# Reading the interface of a minibinder against a DinB family protein

The target, a DinB family protein from Chloroflexota: MDAVAFISDSLAQVHLRLMATCEGLNSEQLLWRPAPTANHIGIILRYRARNEDARITNTSKLAEDIWANESWYEKFDQPVTAPDPERPDLTVAGSLRHLITQKNNHHGQIDYLRGLQEEAWDLPRDTGVVLP

The starting binder, 63 residues long: MLELVREFMDARAIEIRKPIEDYLDKRNDGDDDDDDEERFLFALQAIAAYDPDFFDYVYKNIQ

Here is the predicted structure of the unmutated complex.
């Protein structure tokens, strides 16, 4: 497995697990907070999707800014501008690794928040696993 | 909210497809440069997660 294949497989695995842990959640579960100042699952999902899209838009120069041009910011009730500047010192490989680690971090937060609400919630260990 | 996020991710996967195809054509013609390759690698993150069937097609074309 070369580096591109490894990075792509890792991103796909994390995405599949994130979406799997969200499967079947209703609006009340998405908006539930364990404490008044804590994030709910809905905020974490929106944050992940927006940050991934913003990095693609701002760094690839191949992508149109659909967040603005297709008015997604209105549908999410969010600012039209990008959420943060890029880490200018990261290499391409460093940026892709950062995406993998951050997305997996947020997947873990969502999975934990679901587990606080559902008795015996446990995402199967082999969800999204494709053995190399 | 979940459906809205899915719709947004689908829209990103659809939007990036043509630019990636155009890059592959440029690469096959020998007209790409180091900046084009870097942009392409950043774009891969969109299709690796959001459109794995298209990623597999792209990966096979760069081998």
């Amino acid at each position: 497995m070369d580096a591109v294949a490894f990075i792509s497989d890792s991103l796909a695995q994390v995405h599949l697990r994130l979406m799997a842990t969200c499967e079947g959640l209703n609006s009340e579960q998405l908006l539930w907070r364990p404490a008044p100042t804590a994030n709910h699952i809905g905020i974490i999902l929106r944050y992940r999707a927006r940050n991934e899209d913003a990095r693609i838009t701002n760094t690839s120069k191949l992508a149109e800014d659909i967040w603005a041009n297709e008015s997604w910011y209105e549908k999410f009730d969010q600012p039209v501008t990008a959420p943060d500047p890029e880490r200018p010192d990261l290499t391409v490989a460093g940026s892709l690794r950062h995406l993998i680690t951050q997305k997996n971090n947020h997947h873990g937060q969502i999975d934990y928040l679901r587990g606080l609400q559902e008795e015996a919630w446990d995402l199967p260990r082999d969800t999204g696993v494709v053995l190399p | 909210m979940l459906e809205l996020v899915r719709e947004f991710m689908d829209a990103r996967a659809i939007e990036i497809r043509k630019p990636i195809e155009d890059y592959l054509d440029k690469r096959n013609d020998g007209d790409d440069d180091d900046d084009d390759e870097e942009r392409f690698l950043f774009a891969l993150q969109a299709i690796a997660a959001y459109d794995p069937d298209f990623f597999d097609y792209v990966y096979k074309n760069i081998q």

The site is mostly helical. The binder's first helix lies along target Met19, Asp53, Trp72 and Phe76. Its second meets target His15, Val92, Leu96 and the loop from Ser60 to Leu62, and its third reaches target Ala5 and Ser8.

Nothing here is measured in a lab: every structure and outcome is a computed prediction. Each variant makes its replacements in the running best, initially the starting binder, and is compared with it.

## 1. Phe42Asn/Tyr50Thr

Q: What does Phe42Asn/Tyr50Thr do in the binder's second helix?

A: Predicted affinity falls sharply. Binder Phe42 rests against target Thr59, Ser60, Val92 and Ser95, while binder Tyr50 lies on target His15 and hydrogen-bonds to Glu52. Small polar side chains probably cannot cover the same surface, though the variant has no reliable pose to inspect.

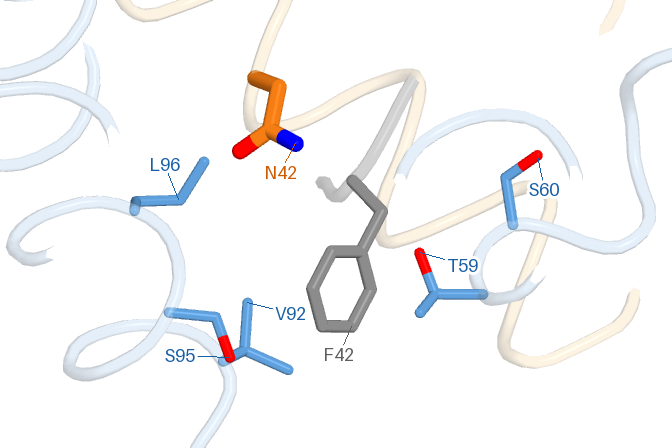
Phe42Asn overlaid on the earlier pose near target Thr59, Ser60 and Val92, with the old side chain gray, the new one orange and target residues blue. These views use one predicted model apiece and draw its polar contacts as dashes; the text follows the consensus of the predictions, so the two can differ.

## 2. Met1Trp/Leu4Tyr

Q: How does the binder's N-terminal end take Met1Trp/Leu4Tyr?

A: There is a large fall in predicted affinity. Both original side chains touch target Phe76, and Leu4 also meets target Trp72 and Lys75. Rigid rings may fit this patch less well than aliphatic chains, but no dependable complex emerges.

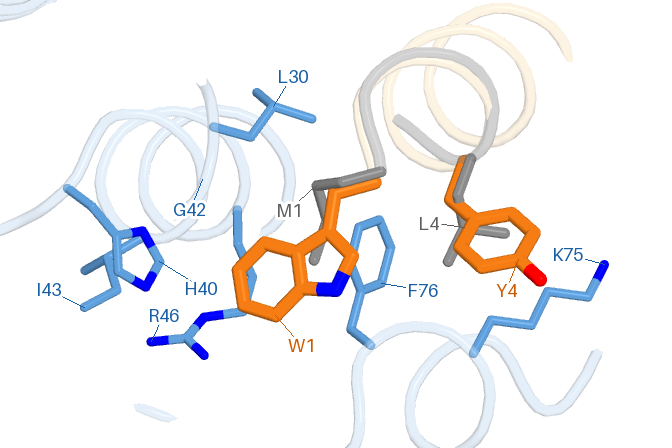
Met1Trp/Leu4Tyr with target Arg46, Lys75 and Phe76.

## 3. Phe8Ile/Leu41Phe

Q: What if one ring goes and another arrives, with Phe8Ile/Leu41Phe?

A: Predicted affinity falls steeply. Binder Phe8 sits among target Ala49, Asp53, Ile66, Trp67, Trp72 and Phe76, a largely hydrophobic pocket that isoleucine may underfill. Binder Leu41 touches target Val4 and Val92, where a ring could crowd. With the pose uncertain, either could be responsible.

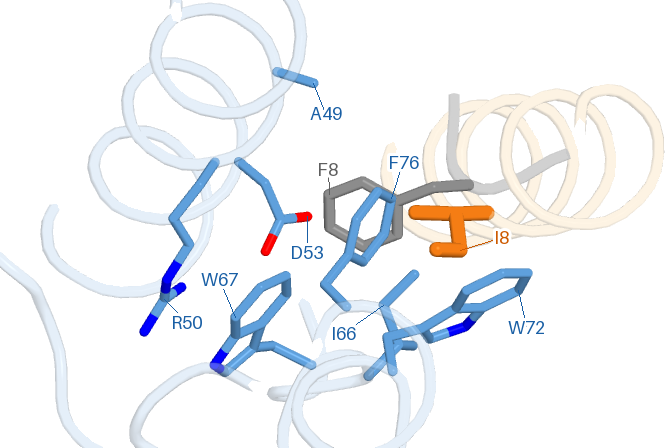
Phe8Ile overlaid on the earlier pose, among target Trp67, Trp72 and Phe76.

## 4. Leu2Asp/Ile16Lys

Q: What follows from charging the first helix with Leu2Asp/Ile16Lys?

A: Again predicted affinity falls a long way, and the binder finds no trustworthy placement. Its Leu2 touches target Cys22, and its Ile16 touches target Leu62 and Ala63. Charged groups plausibly pay to shed water against such nonpolar neighbours.

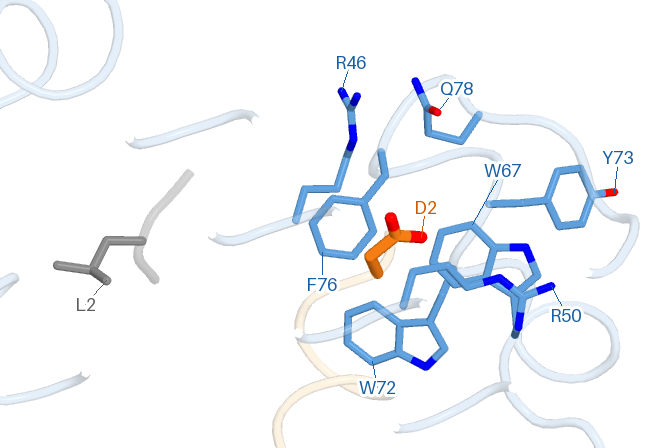
Leu2Asp overlaid on the earlier pose, with target Arg46, Arg50 and Phe76 drawn.

## 5. Ala43Leu/Ala49Ser

Q: What happens when two second-helix alanines grow, in Ala43Leu/Ala49Ser?

A: Predicted affinity rises greatly, and this becomes the running best. Leu43 settles against target Ser60 and Leu62, which alanine only grazes. Ser49 stays against target His15 and trades a hydrogen bond with it for one to the backbone of target Leu11.

Binder Phe42 also gains target Ile56 and Leu96, while binder Ile16 leaves the target loop. A snugger second helix may explain the gain, but the credit belongs to the pair.

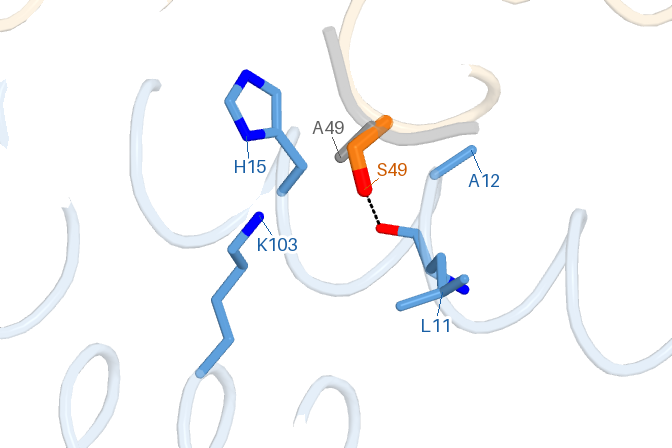
Ala49Ser with target Leu11, Ala12 and His15.

## 6. Glu7Phe/Glu15Tyr

Q: How do rings serve in place of first-helix acids, in Glu7Phe/Glu15Tyr?

A: Predicted affinity falls heavily. Phe7 keeps target Trp72 and adds Glu70. Tyr15 hydrogen-bonds to target Glu70 but gives up the bond to the Glu64 backbone. Perhaps more telling, the unchanged binder Arg12 loses its salt bridge to target Asp53 and its hydrogen bonds to Thr57 and Glu64.

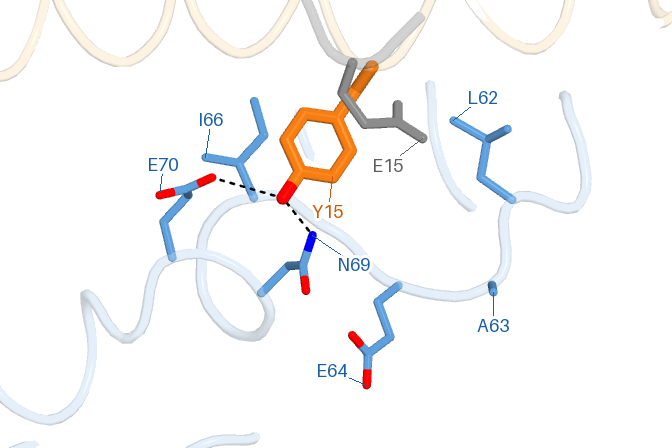
Glu15Tyr with target Glu64, Ile66 and Glu70.

## 7. Leu2Tyr/Ala11Lys

Q: What comes of Leu2Tyr/Ala11Lys in the first helix?

A: Predicted affinity holds about level, so the running best stays. Tyr2 keeps target Cys22 and adds Met19. Lys11 extends beyond target Trp72 to Ile66 and forms a salt bridge with Glu70. The extra contacts bring no net gain, possibly because an exposed salt bridge competes with water.

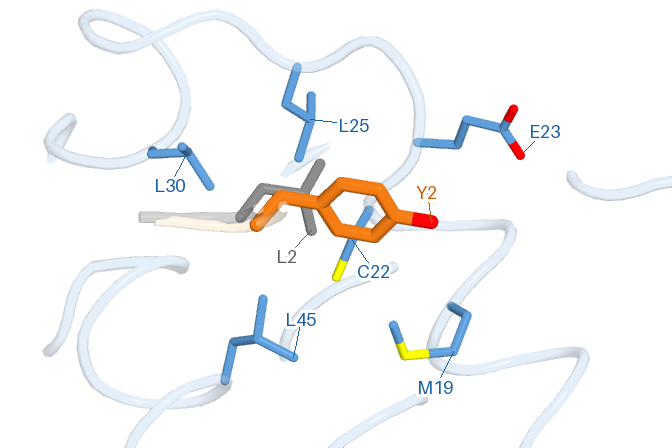
Leu2Tyr with target Met19, Cys22 and Glu23.

## 8. Arg12Lys/Glu15Leu

Q: What does Arg12Lys/Glu15Leu do further along that helix?

A: Predicted affinity barely moves. Like arginine, Lys12 pairs with target Asp53 and hydrogen-bonds to Thr57, so either positive side chain seems to serve. Leu15 lies against target Leu62 and Glu64. Both positions lose their hydrogen bonds to the Glu64 backbone, which suggests these are dispensable.

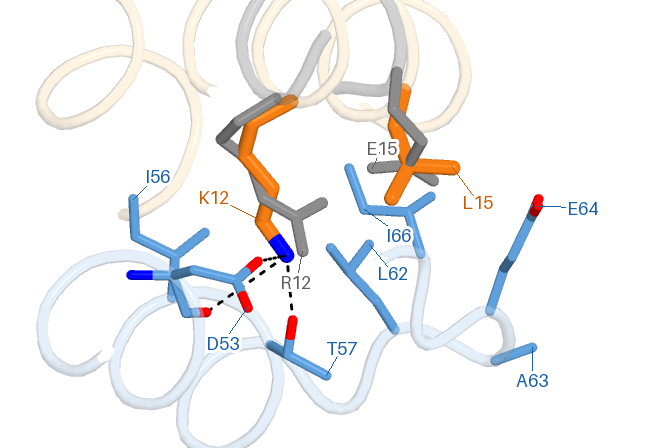
Arg12Lys/Glu15Leu with target Asp53, Thr57, Leu62 and Glu64.

## 9. Arg12Met/Phe42Trp

Q: How does Arg12Met/Phe42Trp, spanning two helices, fare?

A: Predicted affinity falls drastically, with no credible pose. Methionine cannot supply the charge that binder Arg12 offers target Asp53. Tryptophan may also be too large for the space binder Phe42 fills among target Ile56, Val92, Leu96 and Leu99.

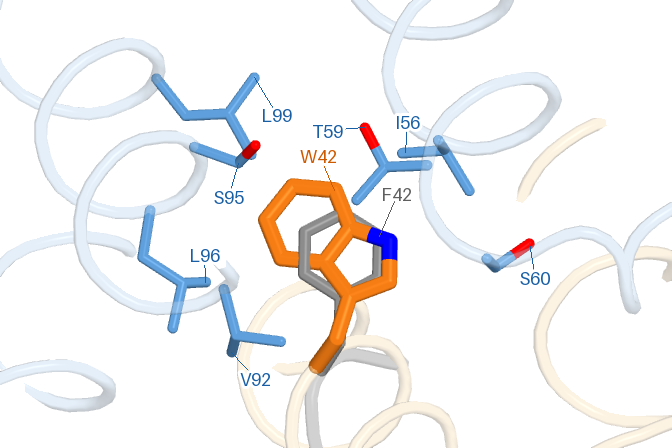
Phe42Trp with target Ile56, Val92, Leu96 and Leu99.

## 10. Phe8Met/Phe40Asn

Q: What if two phenylalanines go together, in Phe8Met/Phe40Asn?

A: The fall in predicted affinity is large, and the complex cannot be modelled with confidence. Met8 removes the ring from the target's aromatic pocket. Binder Phe40 only brushes target Leu62, so any harm from Asn40 may come through the binder's own fold.

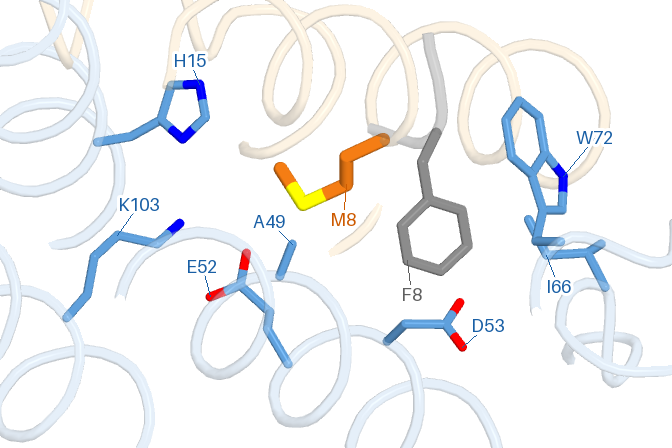
Phe8Met overlaid on the earlier pose, near target Ala49, Ile66 and Trp72.

## 11. Pro19Ala/Arg39Asp

Q: What about removing a proline and reversing a charge, with Pro19Ala/Arg39Asp?

A: Predicted affinity rises, giving a new running best that also retains Leu43 and Ser49. Binder Arg39 lies against target Lys61, another positive residue. Asp39 removes that likely repulsion and hydrogen-bonds to the Lys61 backbone, while its own backbone bonds to target Ser60.

Ala19, like proline, hardly reaches target Leu62, but it may steady the first helix. The two effects cannot be separated.

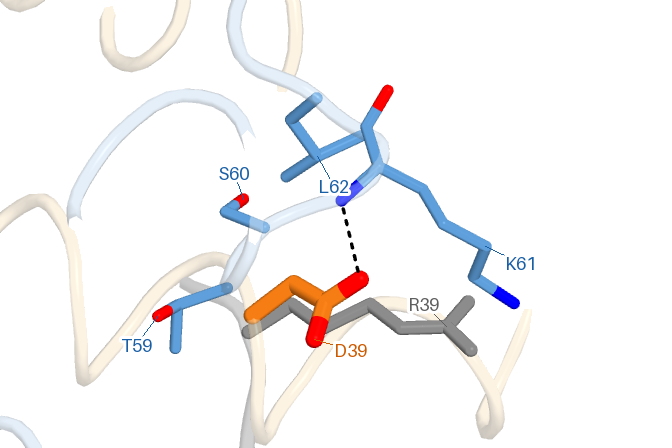
Arg39Asp with target Ser60, Lys61 and Leu62.

## 12. Glu15Asn/Gln45Met

Q: What is the effect of Glu15Asn/Gln45Met, one in each of the first two helices?

A: Predicted affinity is essentially unchanged. Asn15 still hydrogen-bonds to target Glu64 and touches Ile66. Met45 meets the same target residues as glutamine, Val4, Ile7 and Leu96, so length may matter more than polarity there.

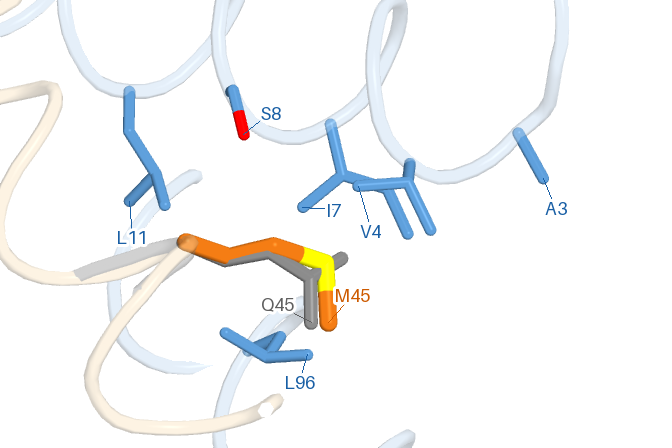
Gln45Met with target Val4, Ile7 and Leu96.

## 13. Arg6Lys/Glu15Asn

Q: And with a first-helix partner for Asn15, in Arg6Lys/Glu15Asn?

A: Once more, predicted affinity stays about the same. Asn15 makes the same contacts as before. Lys6 remains on target Met19 but lacks arginine's salt bridge to target Glu23, which therefore seems to contribute little.

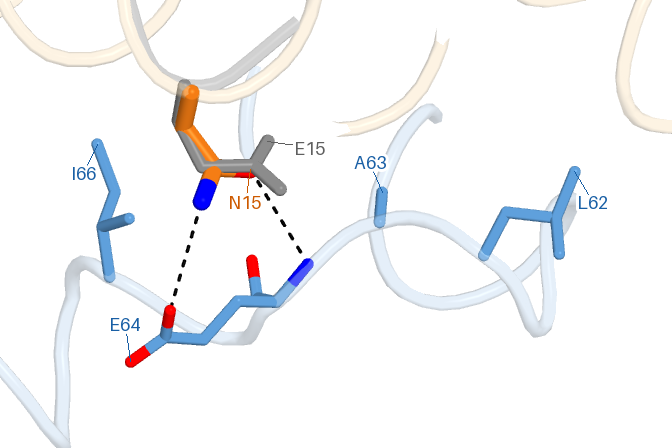
Glu15Asn with target Ala63, Glu64 and Ile66.

## 14. Asp35Glu/Asp36Glu

Q: What does lengthening two second-helix acids, Asp35Glu/Asp36Glu, do?

A: It leaves predicted affinity about where it is. Asp35 has no lasting target contact, whereas Glu35 reaches a salt bridge with target Lys61. Binder position 36 touches target Leu62 either way. As in variant 7, an added ion pair brings no clear gain.

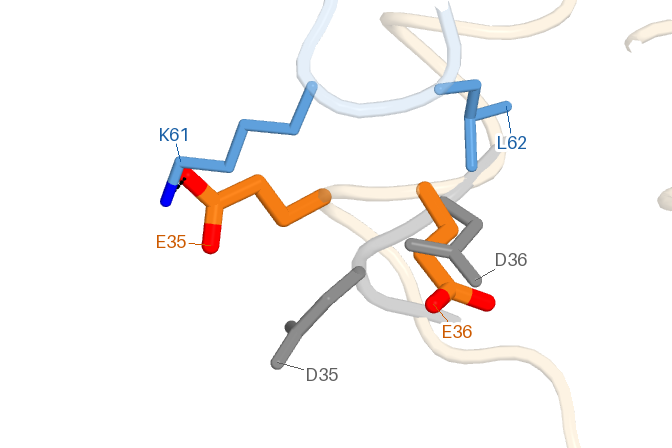
Asp35Glu/Asp36Glu with target Lys61 and Leu62.

## 15. Phe8Met/Asp39Gly

Q: How does the binder respond to Phe8Met/Asp39Gly?

A: Predicted affinity falls. Met8 occupies the pocket but loses target Ile66. Gly39 keeps its backbone bond to target Ser60, yet loses target Leu62 and the bond to Lys61. Both losses may count. The drop is milder than in variant 10, hinting that Asn40 does harm there, though the backgrounds differ.

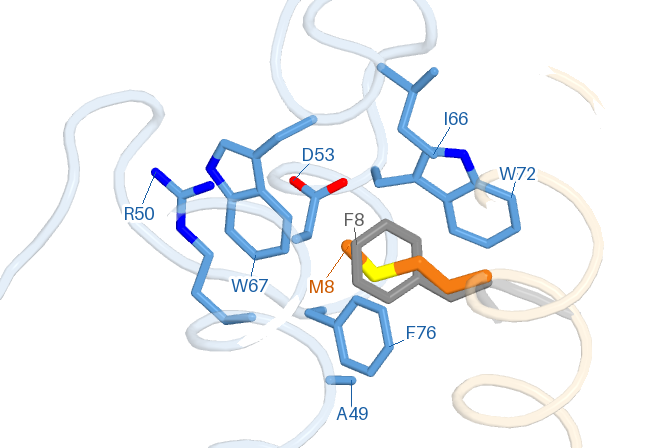
Phe8Met with target Ile66, Trp67, Trp72 and Phe76.

## 16. Ala11Arg/Phe55Tyr

Q: What results from Ala11Arg/Phe55Tyr, in the first and third helices?

A: A fall in predicted affinity. Arg11 forms a salt bridge with target Glu70, much as Lys11 does in the neutral variant 7. Tyr55 keeps target Ser8 but loses Val4. That makes the added hydroxyl the likelier cause, without clearing arginine.

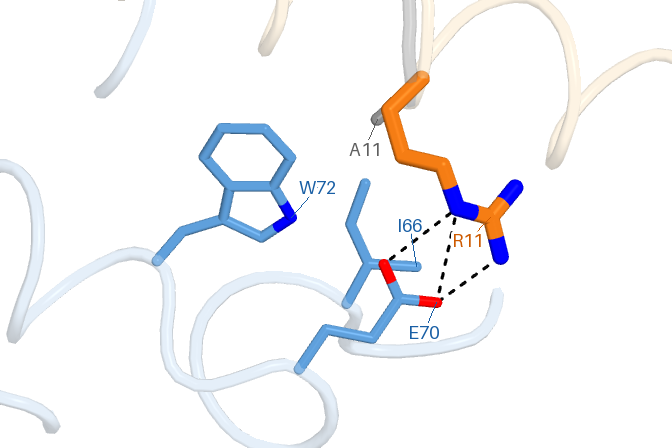
Ala11Arg with target Ile66, Glu70 and Trp72.

## 17. Phe8Trp/Phe55Trp

Q: What happens with larger rings, in Phe8Trp/Phe55Trp?

A: Predicted affinity falls severely, and no convincing pose remains. Binder Phe8 is already closely surrounded in its pocket, and binder Phe55 lies against target Val4 and Ser8. Tryptophan may overfill either place.

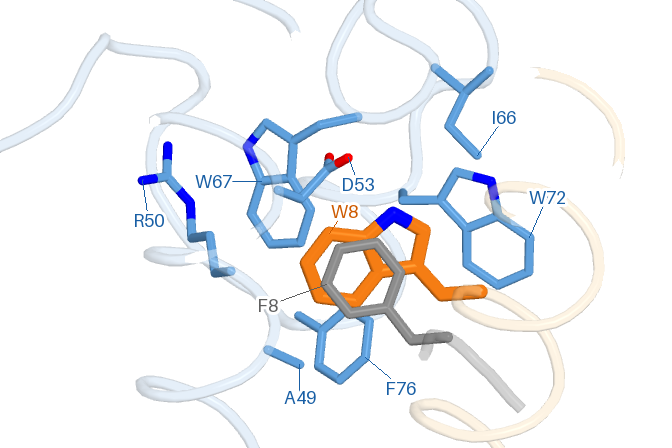
Phe8Trp with target Ala49, Trp67, Trp72 and Phe76.

## 18. Phe8Tyr/Phe42Ile

Q: Where does Phe8Tyr/Phe42Ile, in the first and second helices, lead?

A: Predicted affinity falls. Tyr8 keeps the pocket contacts, adds target Arg50 and hydrogen-bonds to target Asp53. Ile42, however, no longer reaches target Ile56, Leu96 or Leu99. That lost hydrophobic cover is the more visible cost, although burying the hydroxyl could also hurt.

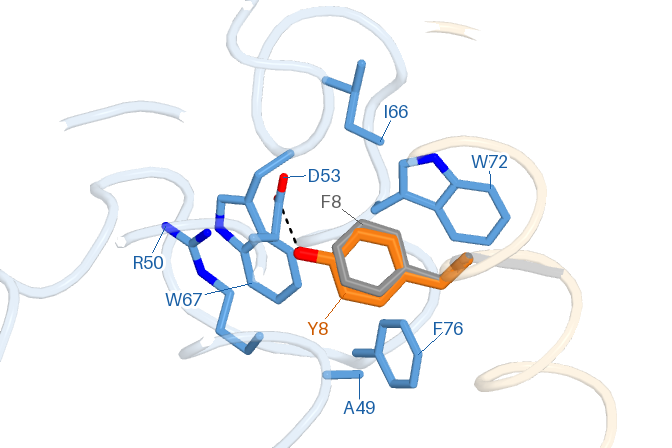
Phe8Tyr with target Arg50, Asp53 and Trp72.

## The final design

The overall best is variant 11, carrying Pro19Ala/Arg39Asp/Ala43Leu/Ala49Ser. Its interface is confidently modelled, and its predicted affinity is far above that of the start.

Its sequence: MLELVREFMDARAIEIRKAIEDYLDKRNDGDDDDDDEEDFLFLLQAIASYDPDFFDYVYKNIQ

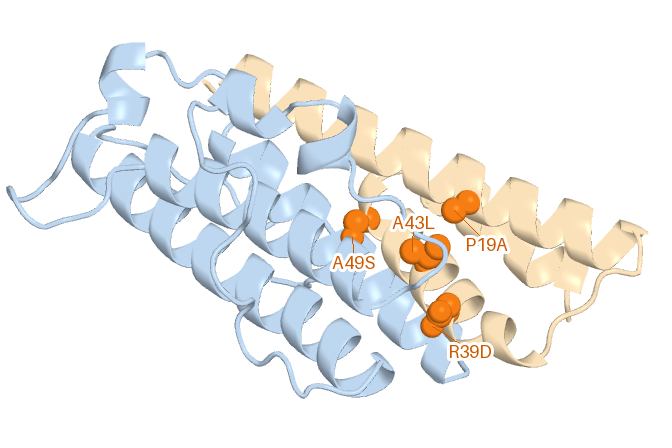
The final complex, with the target pale blue, the binder pale orange and side chains that differ from the start as orange spheres.

## What this target wants

The predictions favor phenylalanine at binder position 8, in the pocket lined by target Trp67, Trp72 and Phe76, and at position 42, against target Ile56, Val92 and Leu96. Every variant that alters either loses predicted affinity, though always alongside a second replacement. They also favor arginine or lysine at binder position 12 for target Asp53, and keeping binder Phe55 beside target Val4.

Along the target's Ser60 to Leu62 loop, the favored binder residues are Leu43 and Asp39. Their partners are Ser49, a small hydrogen-bond donor near target Leu11, and Ala19 in place of proline. Binder positions 6, 15, 35, 36 and 45 accept modest changes, and extra peripheral salt bridges show no predicted benefit.

The predictions argue against resizing the phenylalanines at 8 and 42, disturbing the pairing with target Asp53, and facing target Lys61 with a positive charge. They also disfavor the tested pairs that put charges at binder positions 2 and 16, or rings at 1 and 4 or at 7 and 15.